Scientist: The target is the phage gp6-like head-tail connector protein from Clostridium.

Target sequence: MDLEQVKKFLRVDFSEDDTYITLLIDVAKEYIVDAVGKYDETSARYKLLLFNIVSTLYENRQYTIDRSNEKVAYTLKSIILQLQL

Starting binder sequence: DEEFVRRLNEGSDEALAYLEELVRNSSLSELRDKVKSALLEAIKNGYMIAASILAQVLVAVEEAENQ

Co-folded model of the target and the binder:
Amino acid sequence: MDLEQVKKFLRVDFSEDDTYITLLIDVAKEYIVDAVGKYDETSARYKLLLFNIVSTLYENRQYTIDRSNEKVAYTLKSIILQLQL
Amino acid sequence: DEEFVRRLNEGSDEALAYLEELVRNSSLSELRDKVKSALLEAIKNGYMIAASILAQVLVAVEEAENQ
């Protein structure tokens, strides 16, 4: 699956998360190769597995950004700022 | 390390502090390797909050490497 297909499944119609979603796709493929020995771009089963991993990670990012989980969100912000220097 | 990832998934003060120290004390390439390995471990074990934290850190590391 490519970025635009994944964005359609996630119902994301903006570009601000393109780098993050691209990383999630790459990590999901790496996990699938590690777990089952290959990733087949033509297989609906592998595409579904990739999407499930990506959508779960993407949705959990919103959880970690939500201020109701303040300690985690604050730590992430601190780390991200440190790395930008 | 599965224990680090599990505690990070719980939002443990100790795991969060360890992650901050890792960022402070590692070169970008060391940090990328360690964070990616932990991310794959988190996915493997279903620790999806930890996986999301580590994925966000990994993006920041890759952006820093490209500057």

The structures and binding effects here are all computed estimates that experiments would have to confirm.

What happens with E63Q in the binder? E63, on helix 4, only grazes the target's T19.

Colleague: Predicted binding is essentially unchanged, so the starting design remains the current lead. Glutamine grazes T19 too, while binder S52 loses a hydrogen bond to the backbone of target N60. The charge probably matters little at such a marginal contact.

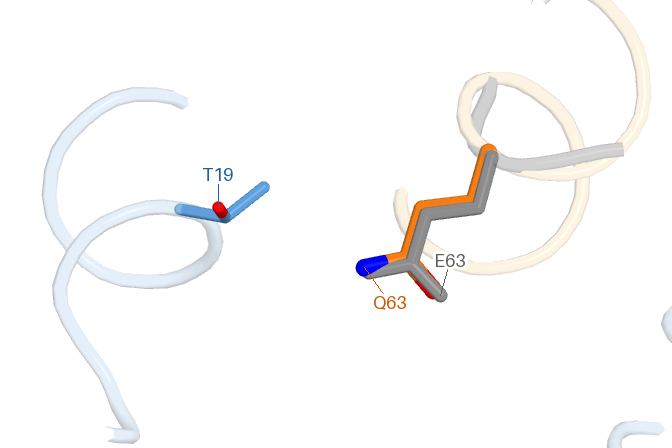
Binder E63Q beside target T19, with the old side chain gray, the new one orange and target residues blue. Dashes in these pictures mark polar contacts in a single prediction; the text follows the consensus of the predictions, so the two can differ.

Scientist: What about K36R with Q56A? Binder K36 forms a salt bridge with target E30. Binder Q56 lies against the target's Y20, R61 and L76 and hydrogen-bonds to its T64.

Colleague: That mutant ranks worse, and its position on the target is uncertain. Arginine keeps the positive charge, whereas alanine gives up both bulk and a hydrogen-bonding amide. I suspect Q56A, though the pair doesn't separate the two.

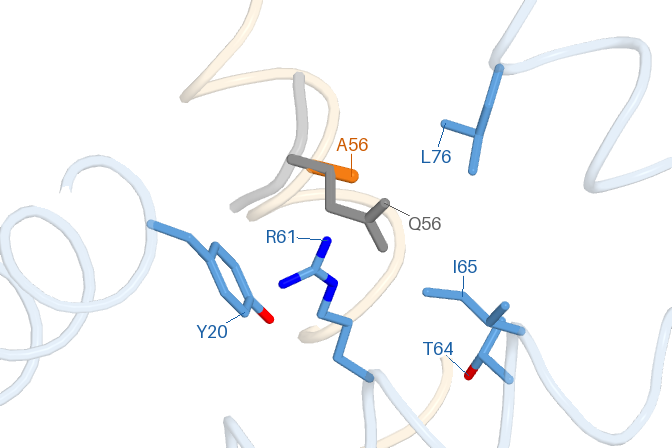
Binder Q56A with target Y20, R61, T64 and L76.

Scientist: On binder helix 2, D13 rests against target K71 and forms a salt bridge with it. How does D13Y fare?

Colleague: It ranks about level with the current lead, which stays. Tyrosine can't make that salt bridge, so the charge pair may be dispensable. However, the mutant has no reliable binding geometry, so that reading is tentative.

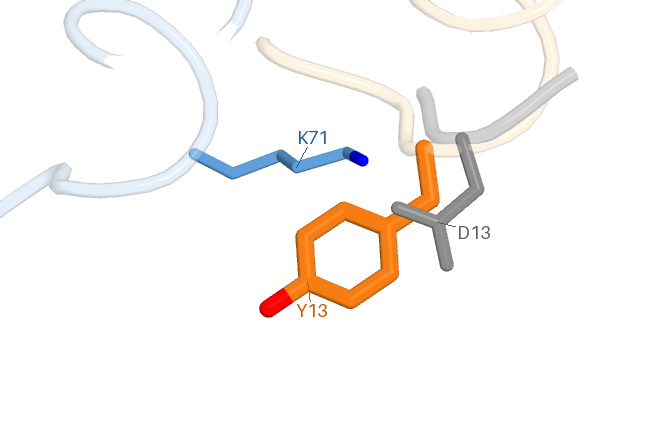
Binder D13Y next to target K71.

Scientist: Take L39D and L40I, on binder helix 3. L39 touches the target's V27, and L40 its E30 and Y31.

Colleague: Computed binding hardly moves, and neither is kept. Isoleucine preserves both contacts, while aspartate only brushes V27. Binder E20 gains a hydrogen bond to target S78, binder S52 trades one from the backbone of target N60 to that of L57, and binder A60 leaves target L83. These gains and losses may cancel.

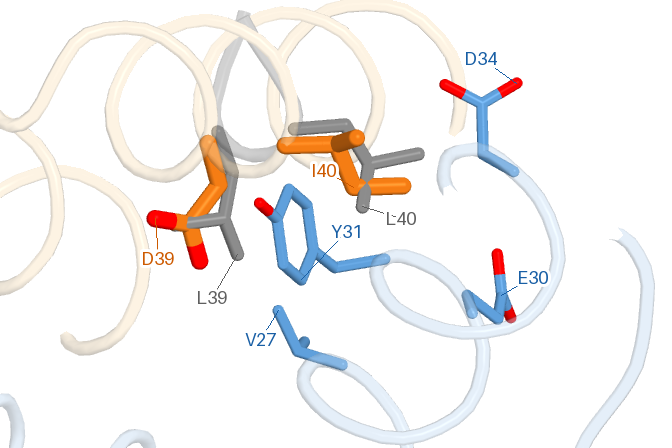
Binder L39D and L40I with target V27, E30, Y31 and D34.

Scientist: And I43A with E62I? Binder I43 sits against the target's Y31 and I53, while binder E62 just reaches its L23.

Colleague: The pair scores about the same, so the current lead stands. Alanine retains only a faint touch on Y31, but the new isoleucine settles against L23. The binder also loses contacts with target L76 and L83 and its hydrogen bond to T64. Better hydrophobic packing at 62 might offset the losses.

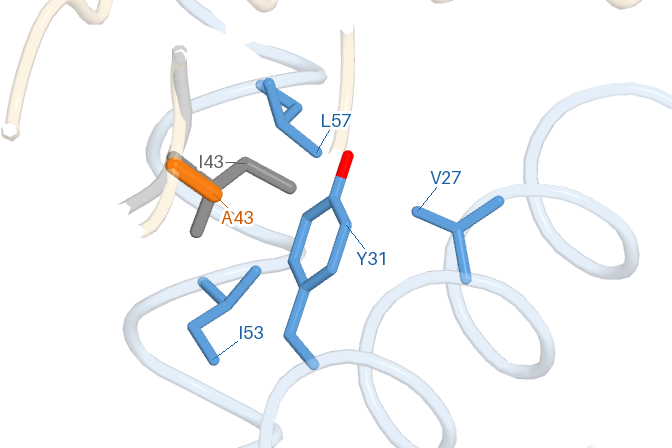
Binder I43A with target V27, Y31, I53 and L57.

Scientist: Suppose binder K36, the salt-bridge partner of target E30, changes alone, as K36N.

Colleague: Predicted binding stays much the same, and the mutation isn't adopted. Asparagine hydrogen-bonds to E30, while binder I49 loses touch with target Y63. A neutral polar partner seems to serve E30 about as well as a charged one.

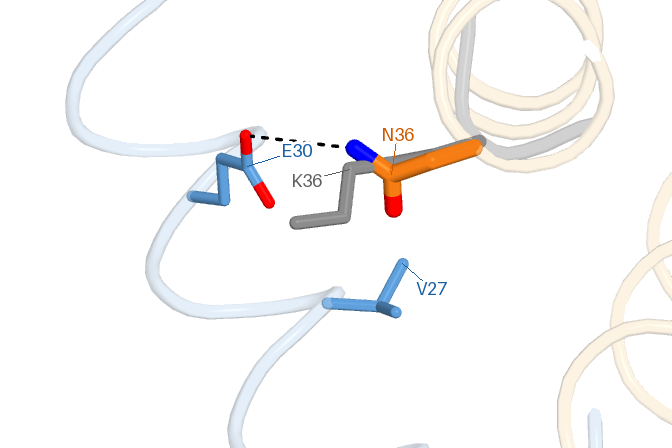
Binder K36N near target V27 and E30.

Scientist: Binder I49, on helix 4, leans on target Y63. What does I49R do?

Colleague: The modelled interaction gets much stronger, and this mutant becomes the current lead. Arginine still lies against Y63, and binder I53 loses its contact with target L76. No new bond explains the gain. Possibly a long side chain with a charged tip suits the aromatic ring and its polar surroundings better than a branched hydrocarbon does.

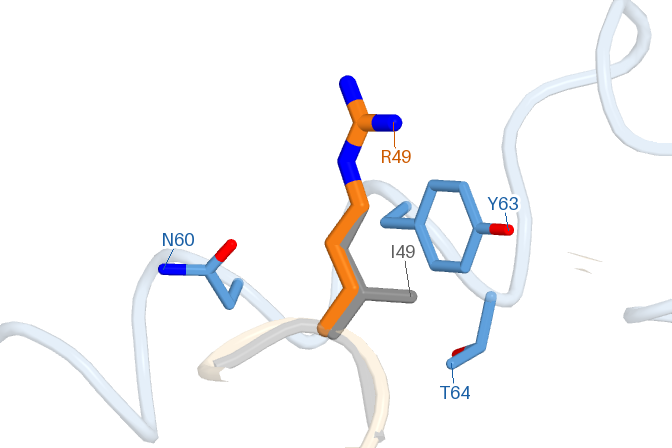
Binder I49R with target N60, Y63 and T64.

Scientist: With R49 in place, how about L19G and A55N? Binder L19 contacts target I79, and binder A55 contacts target Y20.

Colleague: Computed binding goes down sharply, with no dependable placement on the target. Glycine removes a hydrophobic side chain and can loosen a helix, while asparagine may crowd Y20. Either could be responsible.

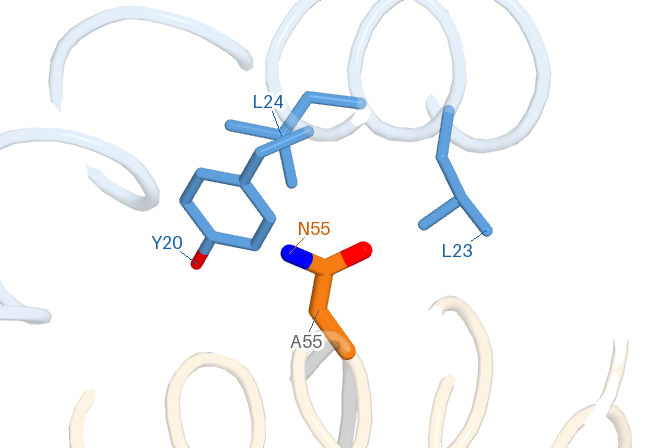
Binder A55N with target Y20, L23 and L24, the mutant laid onto the earlier design's pose.

Scientist: Consider L58M with E63D. Binder L58 nestles against target L23, and binder E63 skims target T19.

Colleague: This scores far below the current lead. Methionine still reaches L23, aspartate has no lasting target contact, and target L83 now meets binder A64 instead of V61. That could reflect a shift of helix 4, but these small changes don't fully explain the drop or say which mutation causes it.

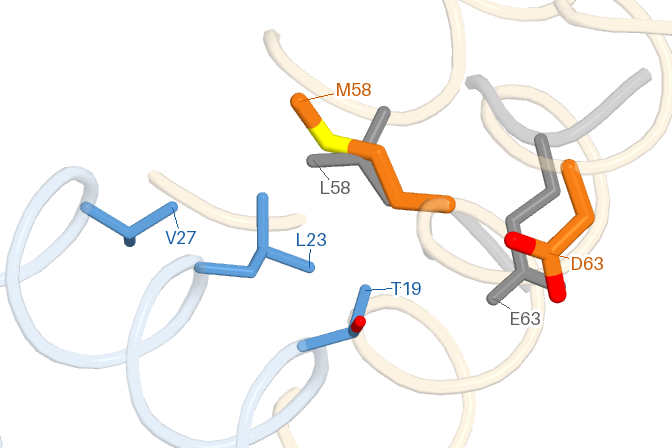
Binder L58M and E63D with target T19, L23 and V27.

Scientist: What if that same binder leucine, which lies on target L23, is the only change, as L58F?

Colleague: Predicted binding is greatly reduced. The ring meets target V27 instead, while binder E62 comes against L23. Since phenylalanine is hydrophobic too, the likely issue is shape, with leucine fitting this spot more closely.

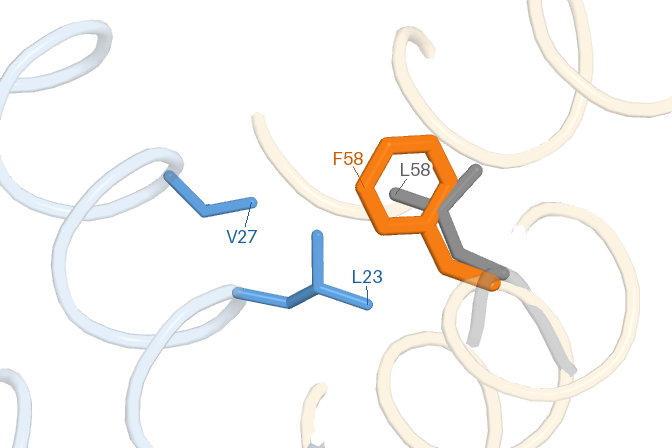
Binder L58F with target L23 and V27.

Scientist: Then there's A42S with E62K. Binder A42 makes no regular contact with the target, and binder E62 only brushes its L23.

Colleague: The mutant ranks better, and both mutations join R49 in the current lead. Serine stays off the target, while lysine lies against L23, presumably through its hydrocarbon stem. That contact or the charge reversal could help, but so could an indirect effect of A42S.

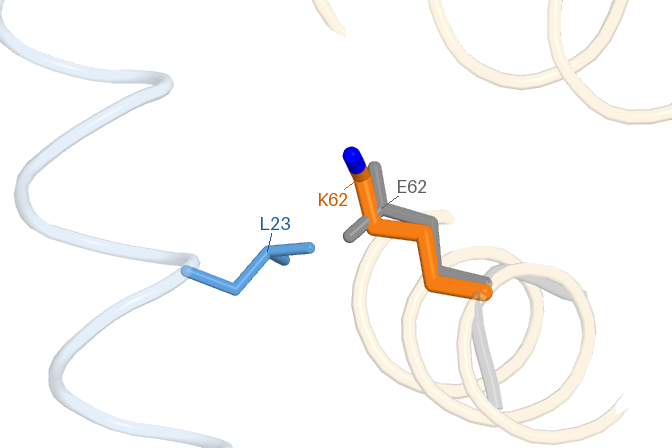
Binder E62K beside target L23.

Scientist: How do L16W, K36Y and K44V do together? Binder L16 touches the target's K71, V72 and T75. Binder K36 lies against target E30 in a salt bridge, and binder K44 grazes target Y31.

Colleague: The modelled interaction gets much weaker, and the binding geometry is uncertain. Tryptophan may be too large for the space leucine fills. K36N suggests the salt bridge is expendable, but a bulky tyrosine is a different test, so none of the three is cleared.

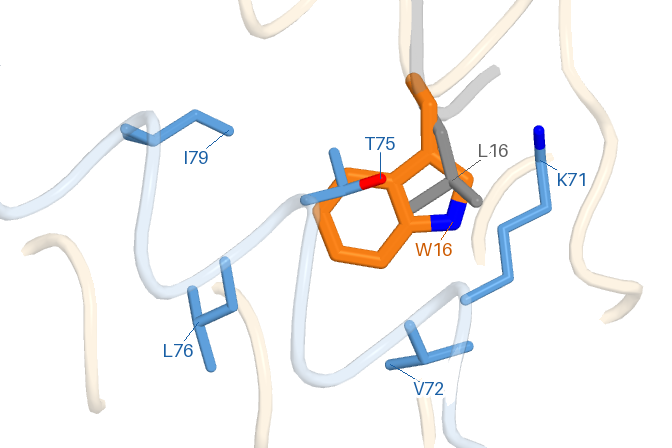
Binder L16W with target K71, V72, T75, L76 and I79.

Scientist: What about R7K with V59H? Binder R7, on helix 1, has no consistent target contact. Binder V59 sits against the target's Y20 and L23.

Colleague: That ranks far worse than the current lead, with no trustworthy arrangement of the complex. One mutation might disturb the binder's own fold, and the other changes size and polarity at the interface. No contacts are available to tell which matters.

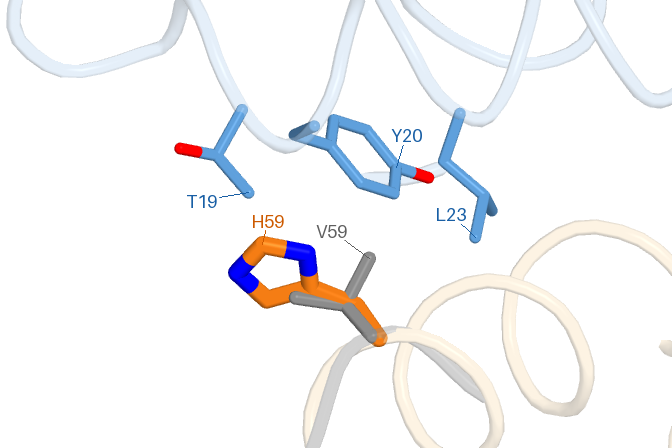
Binder V59H with target T19, Y20 and L23, the mutant laid onto the earlier design's pose.

Scientist: V57A and L58V are neighbours on binder helix 4. V57 touches target I79, and L58 touches target L23.

Colleague: Computed binding falls a long way, and the binder can't be placed with confidence. Both side chains shrink, probably leaving gaps against hydrophobic target residues. All three replacements for L58 appear in mutants that score far lower, though only phenylalanine stands alone.

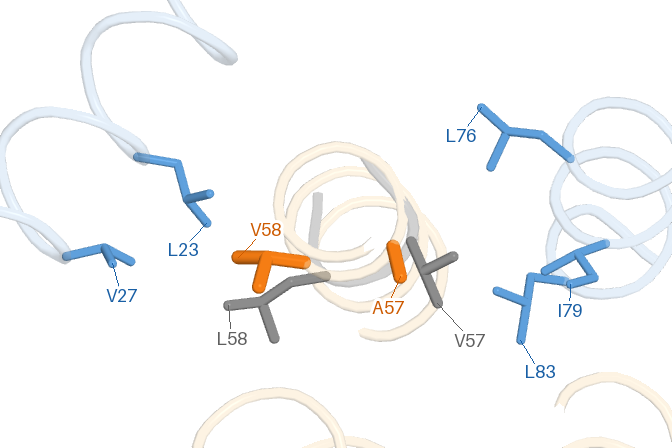
Binder V57A and L58V with target L23, V27, L76, I79 and L83, the mutant laid onto the earlier design's pose.

Scientist: Now V59H comes with E41M and Q67N. Binder V59 contacts target Y20 and L23, while binder E41 and Q67 make no sustained contact with the target.

Colleague: Predicted binding is improved, and all three enter the current lead. Histidine keeps both contacts and also reaches target T19, hydrogen-bonding to it. Binder S52 adds a hydrogen bond to the backbone of target L57, while M41 and N67 stay clear of the target. Histidine plausibly suits this mixed polar and hydrophobic patch, but its contribution isn't isolated. The earlier drop may therefore come from R7K, or histidine's effect may depend on the accompanying mutations.

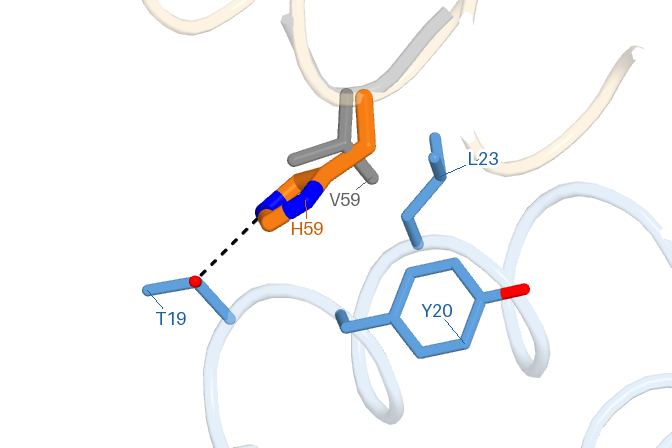
Binder V59H with target T19, Y20 and L23.

Scientist: Binder N9, on helix 1, makes only glancing contact with target Y63. What does N9L give?

Colleague: It scores far below the current lead, and no clear binding position emerges. So faint a contact doesn't explain that. Asparagine may help shape the end of helix 1, but that is a guess.

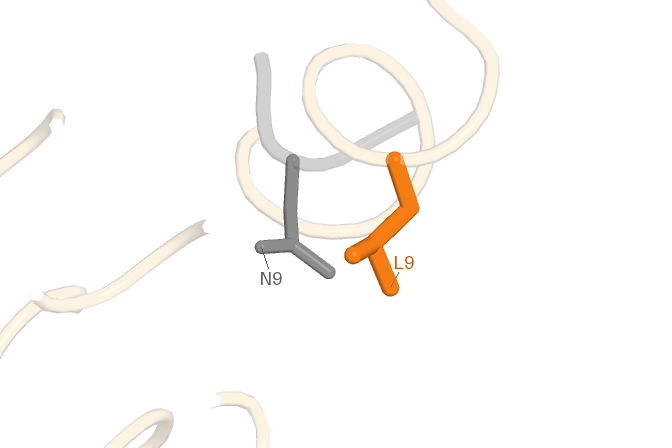
Binder N9L, with no target residue close enough to be drawn.

Scientist: How about R49W, S52D and K62F? Binder R49 rests on target Y63, and binder K62 on target L23. Binder S52 touches target N60 and hydrogen-bonds to the target backbone at L57, N60 and R61.

Colleague: Predicted binding is heavily reduced, and the complex has no reliable geometry. Aspartate is larger than serine and can't normally donate hydrogen bonds, so it may fit poorly against the backbone. The two aromatic replacements also remove positive charges and add bulk, so the cause stays open.

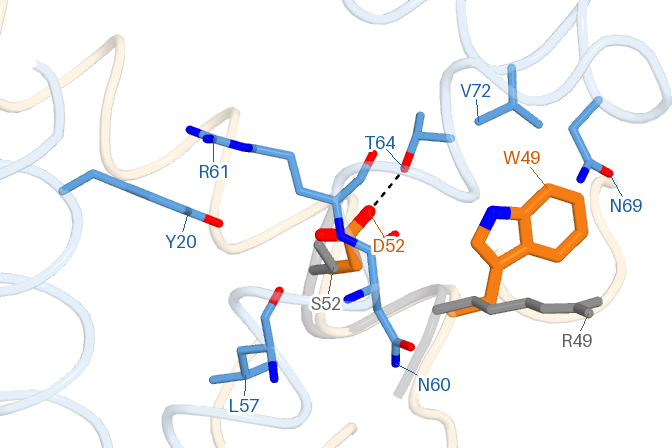
Binder S52D and R49W with target Y20, L57, N60, R61, T64 and V72.

Scientist: What happens with K44D and A55G? Binder K44 lightly touches target Y31, and binder A55 is tucked against target Y20.

Colleague: The mutant ranks far worse. Aspartate actually gains packing and a hydrogen bond with Y31, while glycine only skims target Y20 and L23. Losing alanine's methyl group and helix stability may outweigh the new bond, although the charge reversal at 44 could also hurt.

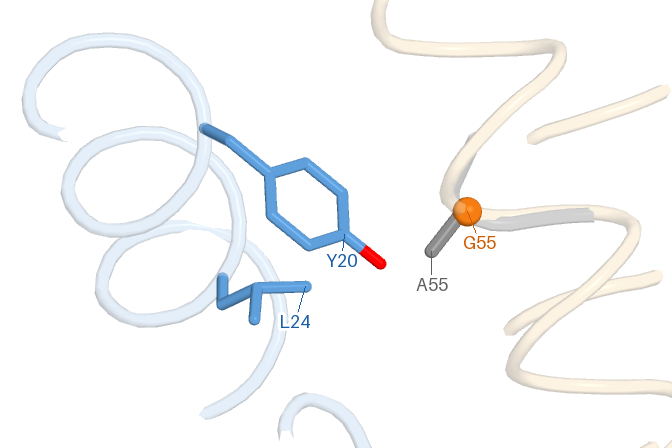
Binder A55G near target Y20 and L24.

Scientist: And L40F with S52G? Binder L40 lies against target E30 and Y31, and binder S52 has those hydrogen bonds to the target backbone.

Colleague: The modelled interaction gets weaker, so the current lead stays. Phenylalanine keeps both contacts, but glycine loses the hydrogen bonds and only brushes target Y20, L57 and N60. Binder I43 also parts from target I53, while binder A64 meets target L83. The missing hydroxyl is a plausible cause, though the larger ring may contribute.

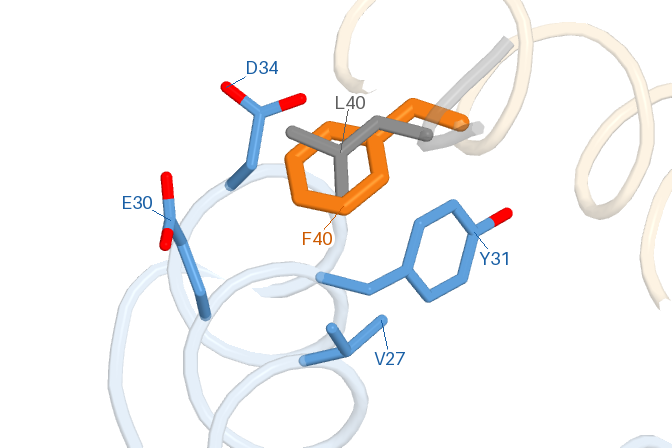
Binder L40F with target V27, E30, Y31 and D34.

Scientist: Which design comes out best overall?

Colleague: The one carrying E41M, A42S, I49R, V59H, E62K and Q67N. It ranks far better than the start, and its interface is predicted with confidence.

Final binder sequence: DEEFVRRLNEGSDEALAYLEELVRNSSLSELRDKVKSALLMSIKNGYMRAASILAQVLHAVKEAENN

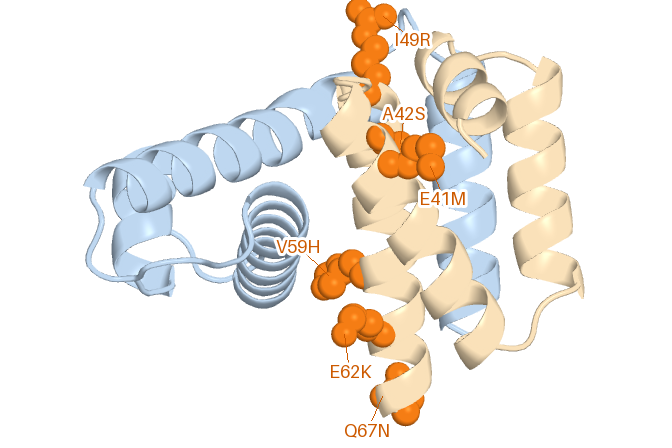
The whole final complex, with the target pale blue, the binder pale orange and side chains that differ from the start as orange spheres.

Scientist: So what does this target want from a binder?

Colleague: The predictions favor close-fitting hydrophobic side chains against its helices. Binder L16, L19, V23, V57, A60 and V61 cover the target's V72, T75, I79, I80 and L83. Binder L40 and I43 meet target Y31, and binder L58 meets target L23.

Helix 4 also carries the main polar contacts. The clearest single gain is arginine at binder position 49, against target Y63. With less certainty, because they come from combined mutations, the predictions favor a small hydrogen-bond donor at 52 for the target backbone, alanine at 55 against target Y20, glutamine at 56 for target T64, histidine at 59 for target T19, and lysine at 62 along target L23.

Binder positions 13, 36 and 63 each tolerate a neutral replacement, though the evidence at 13 is shaky. The changes to avoid most clearly are phenylalanine at 58 and leucine at 9. The predictions also caution against glycine in the contact helices, extra bulk at 16, and smaller side chains at 56, 57 and 58.